A tryptophan on a helix is the most distinctive residue of this site on phosphoribosyl-AMP cyclohydrolase from Pyrobaculum calidifontis. The site also takes in a second helical stretch, several strand residues and the start of the chain. The binder is an antibody Fv, with chains VH and VL.

Target: MDAVPLATPEEAWRIAKSLNYRHIGGTVVAVVQDVETGEVLMVGHMDPVAVVLTLTTGLAHYYSTSRKRIWLKGETSGHYQIVKEFRTDCDGDAVVLKVVQIGAACHTGARSCFSSPASFKIRLNRDA

Starting design: VH: EVTLKESGPALVKPTQTLTLTCTFSGFSPSTKRMDGGWIRQPPGKALEWLANIIILNVKSYNPSLKNRLTISKDTSKNQVVLTMTNMDPVDTATYYCARLLRYYLYVWGQGTMVTVSS VL: DIQMTQSPSSLSASVGDRVTITCLASEDIFNQLAWYQQKPGKAPKLLIYAADNLQSGVPSRFSGSGSGTDYTLTISSLQPEDFATYYCQQYVILPYTFGGGTKVEIK

A model of the two together, with the target as the first chain:
């Protein structure tokens, strides 16, 4: 499956400049969803470079706050994220990426970081 | 250690299509990633970026050469191929292929000189 | 397009001199800048990536610095084998443009 750009370089740069990078490391928060199921796969951080590269390649890029550098999701594991939709929130400090997830999104091997072995799930039990 | 070698014609007539092939060799058993790019350098002039191809067949081209460039790869032959249409004498240059790492050009081929004349 | 302006276009220096080459980008490129060395008749060779990271096998007399739009390649003690042309390149905003080059000649 091939990835395709979501924006021209000029449009990508304009979008990147319009965002409010007020979170750690000069970033916006990225909520990442499976495009088919709507499942939240992970939460990441994007600086302006990650936004531009994501929009101009169609491949999700993130900023590592611990390593202080940009990375292409899947560059080591092969578990790339093909971006089908990029949406900004109301004040520009977060985005949603809807992706085709190749393999596991989580470093633990789970498809979603929110269903990894270490995650908690607490539910309202109304009909138990 | 991965090495790259360009191949193609040394002489092309104006209006003809140039096809250049970059062959990758020396891949380690653990990784075989063929992110490649093409750069040219007219005699005595600066380097000019032409095109990249990376994972999932994502392609990018220098817009100054709009509609003249096509980049592709054949992983079964370890090759990245550049096609450039409607060649002109101003396109006379040394053409380099390179292996990308995170968009920068960390391994270069030795280059192949292409002369465009009648 | 991002314009990459290198200066000087050429320079002459003596063995042992400290040499500084600058690269000015027309927009912030967020340290996504590489420096390449090209000796006459040879292919370019990567020296520095991400503005200040020395590529493996490159002598420690080479260093990169800068941020935003202003970037610098420094050779702390010029050697005879450093006679070459040096190019910067930004690799964040398509097209991935090179600077015009700086030719370094040994006196």
């Amino acid at each position: 499956m091939d990835a395709v750009p979501l924006a021209t370089p000029e449009e990508a740069w304009r979008i990147a400049k319009s965002l409010n990078y007020r979170h750690i490391g000069g970033t916006v928060v990225a909520v990442v969803q499976d495009v088919e199921t709507g499942e939240v796969l992970m939460v990441g951080h994007m600086d302006p470079v990650a936004v531009v590269l994501t929009l101009t390649t169609g491949l999700a890029h993130y900023y590592s706050t611990s390593r202080k550098r940009i990375w292409l999701k899947g560059e080591t594991s092969g578990h790339y994220q093909i971006v089908k939709e990029f949406r900004t929130d109301c004040d520009g400090d977060a985005v949603v990426l809807k992706v085709v997830q190749i393999g596991a999104a989580c470093h633990t091997g789970a498809r979603s970081c929110f269903s990894s072995p270490a995650s908690f799930k607490i539910r309202l039990n109304r009909d138990a | 250690e991965v090495t790259l070698k360009e191949s193609g014609p040394a002489l092309v007539k104006p209006t003809q299509t140039l096809t250049l092939t970059c062959t990758f060799s020396g891949f380690s058993p653990s990784t075989k990633r063929m992110d490649g790019g093409w750069i040219r350098q007219p005699p005595g002039k600066a380097l000019e970026w032409l095109a990249n191809i990376i994972i999932l067949n994502v392609k990018s081209y220098n817009p100054s050469l709009k509609n003249r460039l096509t980049i592709s790869k054949d992983t079964s032959k370890n090759q990245v191929v550049l096609t450039m249409t409607n060649m002109d004498p101003v396109d006379t240059a040394t053409y380099y292929c390179a292996r990308l790492l995170r968009y920068y050009l960390y391994v270069w081929g030795q280059g192949t000189m292409v002369t465009v004349s009648s | 397009d991002i314009q990459m302006t290198q200066s000087p276009s050429s320079l002459s220096a003596s063995v042992g001199d400290r040499v500084t080459i600058t690269c000015l980008a027309s927009e912030d490129i967020f340290n996504q800048l590489a420096w390449y060395q090209q000796k006459p008749g040879k292919a370019p060779k990567l020296l520095i990536y991400a503005a200040d990271n020395l590529q493996s096998g490159v002598p420690s007399r080479f260093s990169g610095s800068g941020s935003g739009t202003d970037y610098t390649l420094t050779i702390s003690s010029l050697q005879p084998e450093d006679f070459a042309t040096y190019y910067c390149q930004q690799y964040v905003i398509l097209p991935y443009t090179f600077g015009g080059g700086t030719k370094v000649e040994i006196k």

All structures and outcomes here are computed predictions, with nothing measured. Numbering runs sequentially along each chain and follows no antibody scheme. Each variant is made from, and compared with, the best design so far, called the incumbent.

## Variant 1: VH G36A

VH G36, in CDR-H1, has no steady contact with the target. Does G36A do anything to predicted binding?

Prediction: Not really. Alanine makes no steady contact either, so its methyl group probably has little bearing on the interface. The starting design remains the incumbent.

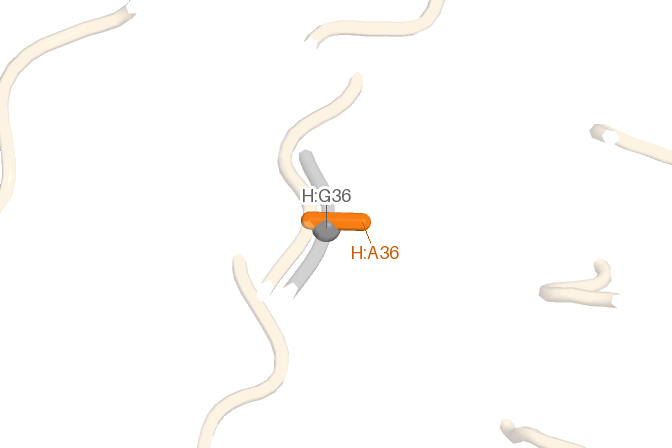
VH G36A, with the old side chain gray and the new one orange; target residues, blue in the close-ups, are too distant to appear here. Throughout, dashed lines are the polar contacts of just the one model drawn; the text goes by what most predictions agree on, which may be fewer bonds.

## Variant 2: VH V58Y

VH V58, in CDR-H2, nestles against target A3, T57 and L59. V58Y: keep or toss?

Prediction: Toss; modelled binding is far worse. The variant has no reliable pose, so its contacts cannot be read. A space that suits a compact valine probably cannot hold a tyrosine ring.

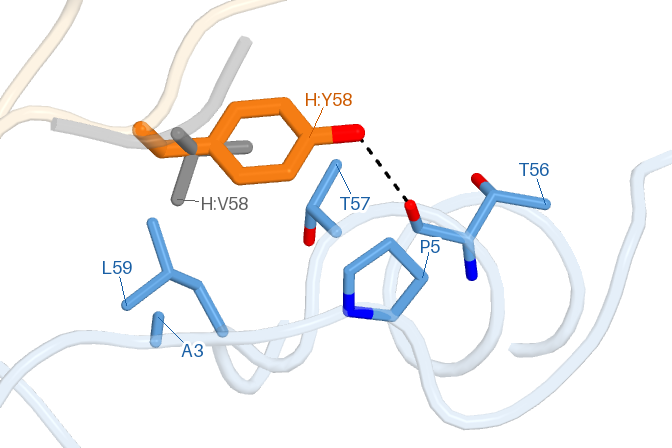
VH V58Y with target A3, P5, T56, T57 and L59.

## Variant 3: VH I55V

VH I55, also in CDR-H2, rests against target Y80. Would I55V be a gain or a loss for predicted binding?

Prediction: A slight gain. Valine keeps the contact with target Y80 while being a carbon smaller. It may fit a little more easily, though the contacts show no difference. This variant becomes the incumbent.

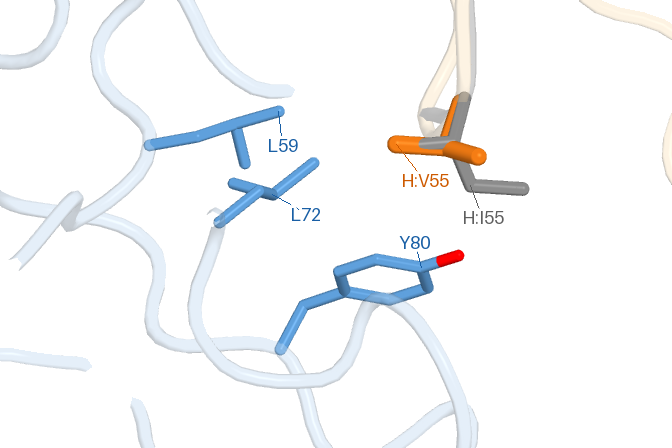
VH I55V with target L59, L72 and Y80.

## Variant 4: VH V55A and VH R102H

VH V55 touches target Y80. VH R102, in CDR-H3, forms a salt bridge with target E75 but lies near the like charge of target R69. True or false: V55A with R102H would boost predicted affinity.

Prediction: False; computed affinity goes down. Alanine still touches target Y80, and histidine hydrogen-bonds to target R69 and E75. Elsewhere, VL V92 gains contact with target W13, while VH V58 loses target A3. Giving up the salt bridge or shrinking the nonpolar surface could be responsible, but the two substitutions cannot be separated. Neither is kept.

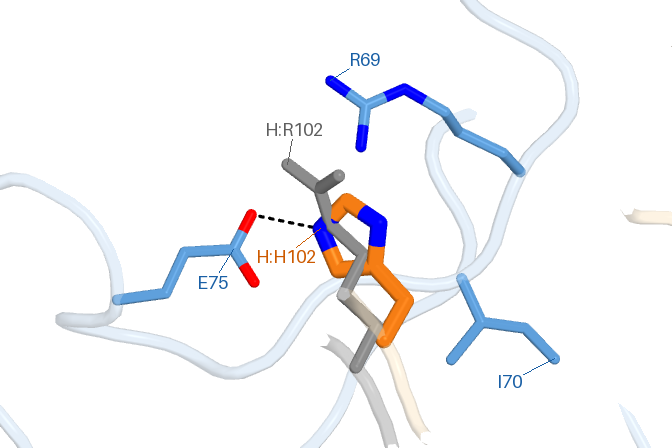
VH R102H with target R69, I70 and E75.

## Variant 5: VH V55W

The incumbent still sets VH V55 against target Y80. Does V55W weaken or strengthen the modelled grip?

Prediction: It weakens the modelled grip greatly, and no dependable pose emerges. The indole is probably too bulky for a position where valine and isoleucine both fit. Valine stays.

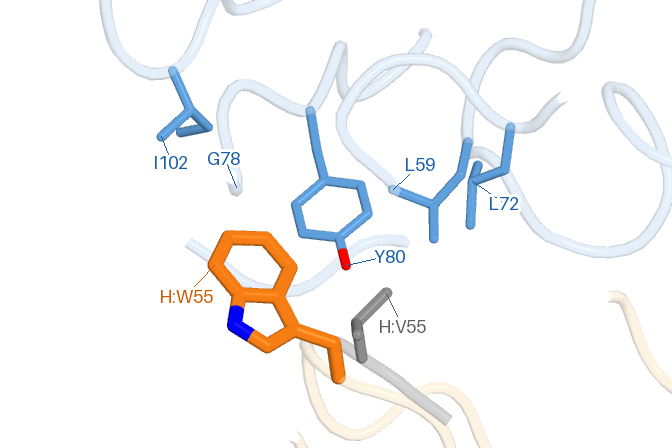
VH V55W with target L59, L72, G78, Y80 and I102.

## Variant 6: VH R102Q and VL E27Y

VH R102 pairs with target E75, close to target R69. VL E27, in CDR-L1, hydrogen-bonds to target W13 and forms a salt bridge with target K17. Would R102Q with E27Y make the binder better?

Prediction: Probably not; it looks worse. Glutamine only grazes target I70 and E75, and tyrosine scarcely reaches target W13 and K17. Losing the charge pairs and the hydrogen bond likely outweighs any relief from repulsion by target R69, although each substitution's share is unknown. The incumbent stands.

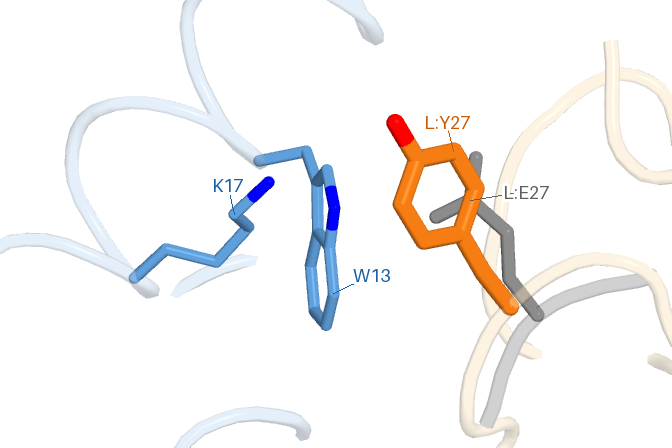
VL E27Y with target W13 and K17.

## Variant 7: VL Q32R

VL Q32, in CDR-L1, lies against target V49. Does Q32R do anything to predicted binding?

Prediction: Yes, binding is expected to strengthen. Arginine now lies against target I70 instead. No salt bridge appears, so the benefit may come from reach, with the long side chain bringing its hydrocarbon stem to another nonpolar residue. VL R32 is carried forward.

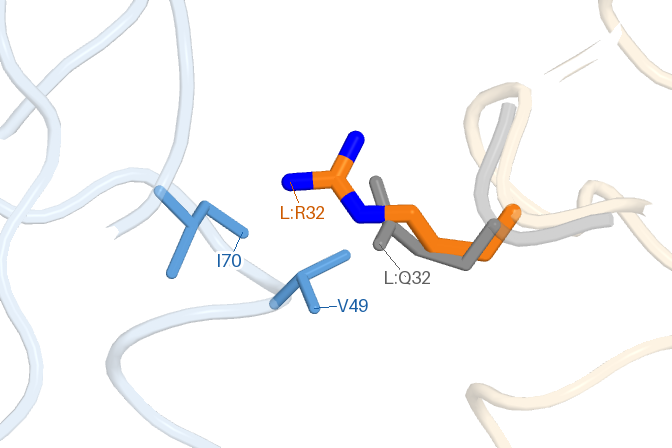
VL Q32R with target V49 and I70.

## Variant 8: VH S60H and VL L94P

VH S60, in CDR-H2, makes no lasting target contact, while VL L94, in CDR-L3, touches target P9. S60H with L94P: keep or toss?

Prediction: Keep; modelled binding improves. Histidine hydrogen-bonds to the backbone of target T56, and proline retains target P9. Nearby, VL E27 gains a hydrogen bond to target W13, VL R32 meets target V49, and VL I93 meets target P9. Histidine may span a gap that serine cannot, and proline may steady its loop, but neither can take the credit alone. Both join the incumbent.

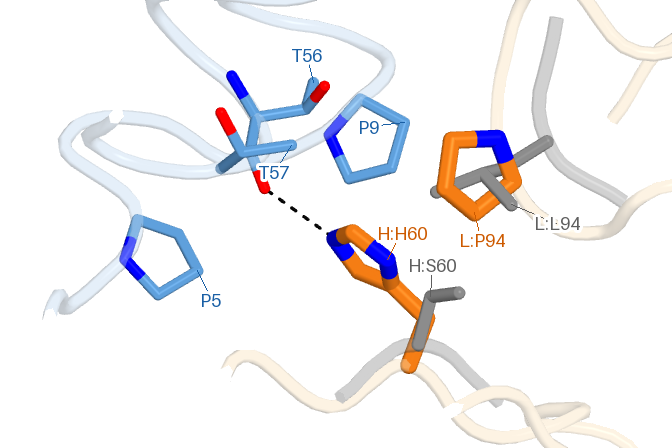
VL L94P and VH S60H with target P5, P9, T56 and T57.

## Variant 9: VH T31N

VH T31, in CDR-H1, has no regular partner on the target. Would T31N be a gain or a loss for predicted binding?

Prediction: Neither one. Asparagine finds no partner either. VH R102 is no longer close to target R69, and VL E27 loses a hydrogen bond to target W13, shifts that may be minor or may cancel. The incumbent is unchanged.

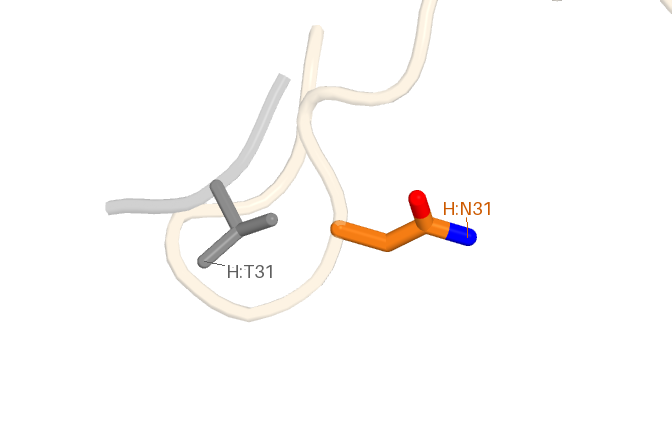
VH T31N, with the old binder laid onto the new pose and no target residue near enough to draw.

## Variant 10: VL I93Y

VL I93, in CDR-L3, sits among target P9, W13 and V52. True or false: I93Y would boost predicted affinity.

Prediction: False; computed affinity falls. Tyrosine keeps target P9 and V52 but loses target W13. Its neighbours suffer too: VL E27 loses its salt bridge with target K17, VL F30 parts from target P48, and VL V92 from target W13. The larger ring plausibly nudges the VL loops away from the helices. Isoleucine stays.

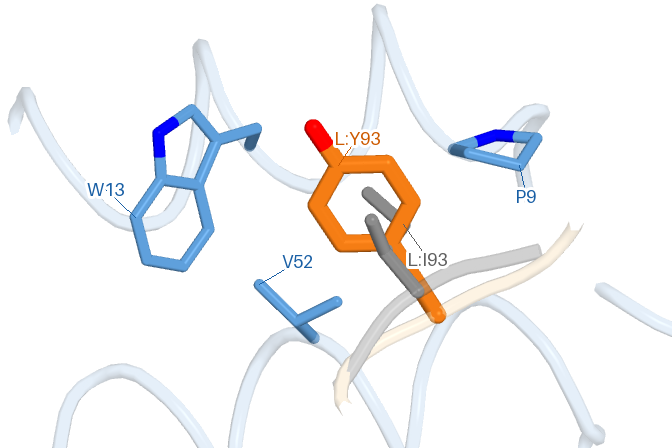
VL I93Y with target P9, W13 and V52.

## Variant 11: VL N31D

VL N31, in CDR-L1, makes no steady target contact. Does N31D weaken or strengthen the modelled grip?

Prediction: Neither; the modelled grip is essentially unchanged. Aspartate also has no steady partner, which may be why its charge matters little. Elsewhere, VH R33 gains contact with target E75 and a hydrogen bond to target Y80, VL P94 meets target T56, and VH R102 moves clear of target R69. These bring no evident benefit, and the substitution is not kept.

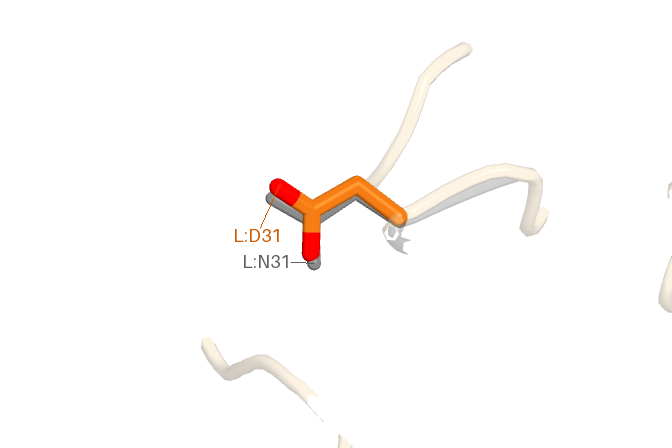
VL N31D, with no target residue near enough to draw.

## Variant 12: VH T31N and VH Y106S

Neither VH T31 nor VH Y106, in CDR-H3, consistently touches the target. Would T31N with Y106S make the binder better?

Prediction: Probably not; it looks unchanged. The new residues make no steady contact either. VH H60 picks up target T57 and VL P94 target T56, while VL I93 leaves target P9 and VH R102 draws away from target R69. Both substituted positions seem peripheral to the interface, and the incumbent stands.

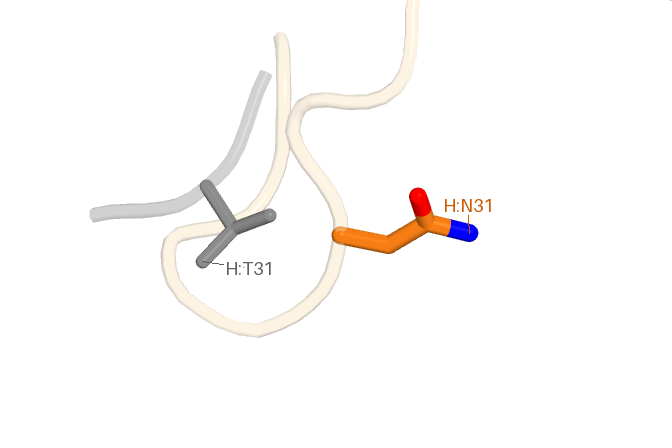
VH T31N, with the old binder overlaid on the new pose and no target residue within drawing range.

## Variant 13: VL F30I

VL F30, in CDR-L1, lays its ring against target W13, P48 and V49. Does F30I do anything to predicted binding?

Prediction: Yes, binding is expected to weaken. Isoleucine holds only target V49, and VL I93 loses target P9 and W13, although VH H60 gains target T57. The broad, flat ring apparently bridges the helices in a way that a shorter, branched side chain cannot. Phenylalanine stays.

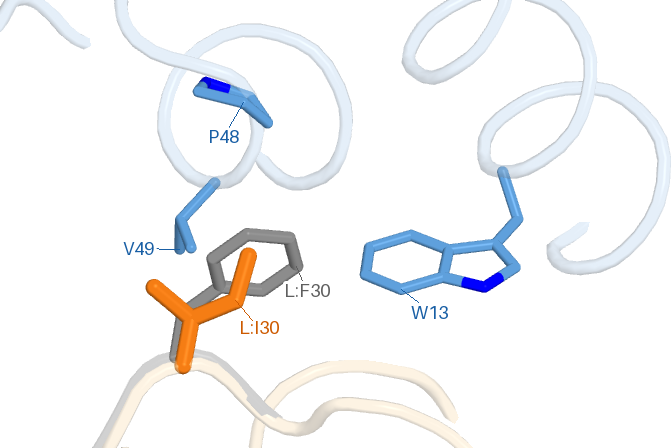
VL F30I with target W13, P48 and V49.

## Variant 14: VH V55Y

VH V55 leans on the ring of target Y80. V55Y: keep or toss?

Prediction: Toss; modelled binding is far worse. Tyrosine touches target L72, E75 and Y80 and hydrogen-bonds to the backbone of target E75, a residue that VH R33 now touches too. However, VH L56 loses its backbone-to-backbone hydrogen bond with target A3, and VH N57 loses both its hydrogen bond and its packing with target D2. As with tryptophan, bulk is the likely problem: the ring seems to win its own contacts by levering CDR-H2 off the start of the target chain.

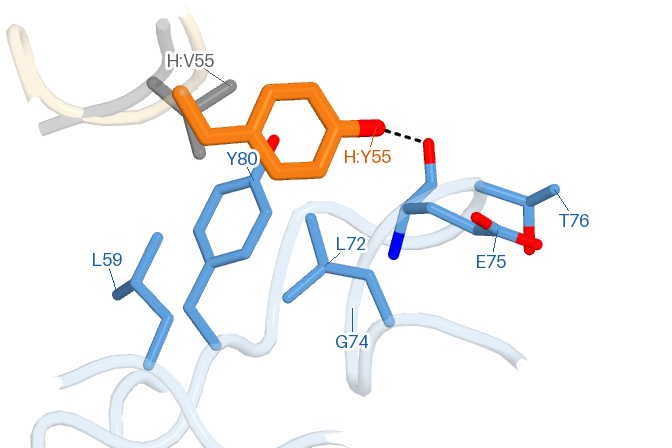
VH V55Y with target L59, L72, E75 and Y80.

## Variant 15: VL R32F and VL I93W

VL R32 contacts target V49 and I70, and VL I93 contacts target P9, W13 and V52. Would R32F with I93W be a gain or a loss for predicted binding?

Prediction: A loss. Both aromatic residues keep the old partners, but VH Y103 loses target L53, VL E27 its salt bridge with target K17, and VL F30 its contact with target P48. Those VL losses echo I93Y and suggest crowding at VL position 93, though R32F may contribute as well. Neither substitution is kept.

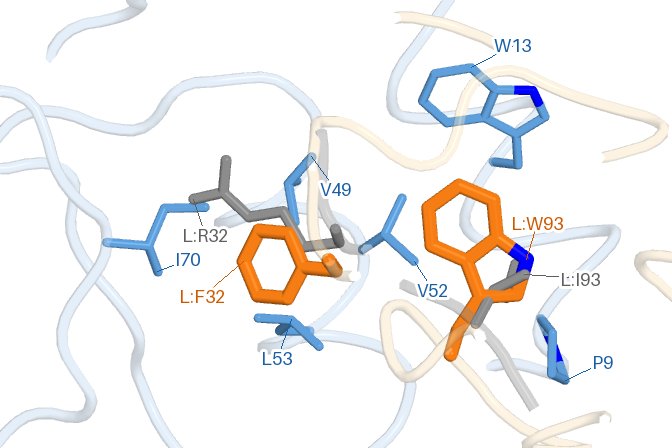
VL I93W and VL R32F with target P9, W13, V49, V52, L53 and I70.

## What the target asks of a binder

The best design overall is variant 8, which carries VH I55V, VH S60H, VL Q32R and VL L94P. It is predicted to bind far better than the starting design, and its interface is modelled with confidence.

Final design: VH: EVTLKESGPALVKPTQTLTLTCTFSGFSPSTKRMDGGWIRQPPGKALEWLANIIVLNVKHYNPSLKNRLTISKDTSKNQVVLTMTNMDPVDTATYYCARLLRYYLYVWGQGTMVTVSS VL: DIQMTQSPSSLSASVGDRVTITCLASEDIFNRLAWYQQKPGKAPKLLIYAADNLQSGVPSRFSGSGSGTDYTLTISSLQPEDFATYYCQQYVIPPYTFGGGTKVEIK

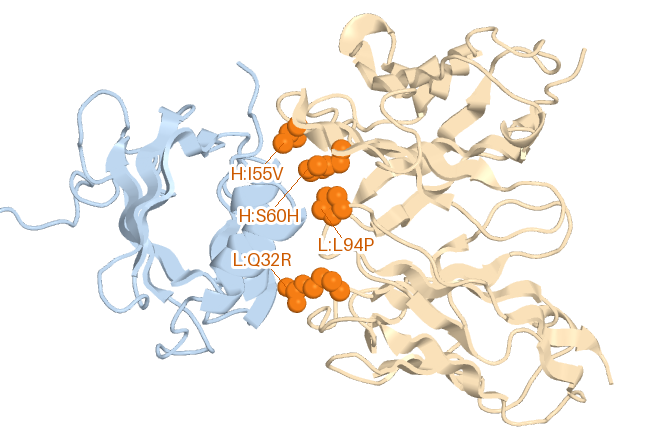
The whole final complex, with the target pale blue, the binder pale orange and the side chains that differ from the start as orange spheres.

Around target W13 and the helices, the predictions favor closely fitted nonpolar side chains: an aromatic ring at VL 30 that spans target W13, P48 and V49, and a branched aliphatic residue at VL 93. Glutamate at VL 27 complements target K17, though its removal is tested only in a pair. Arginine is preferred to glutamine at VL 32, where it reaches target I70. Proline at VL 94 and histidine at VH 60 are favored together.

In CDR-H2, the predictions favor compact valines at VH 55 and 58. These appear to leave VH L56 and N57 well placed to hydrogen-bond to target A3 and D2, respectively. In CDR-H3, VH Y103 meets target L53, T57 and H61, but no variant tests it. Arginine stays at VH 102 on uncertain grounds, since it is only replaced alongside other substitutions and its salt bridge is absent from the final model.

The predictions argue against large rings at VH 55, VH 58 and VL 93, against trading the VL 30 ring for isoleucine, and against removing the charges at VH 102 and VL 27 together. Substitutions that touch the target neither before nor after make little predicted difference.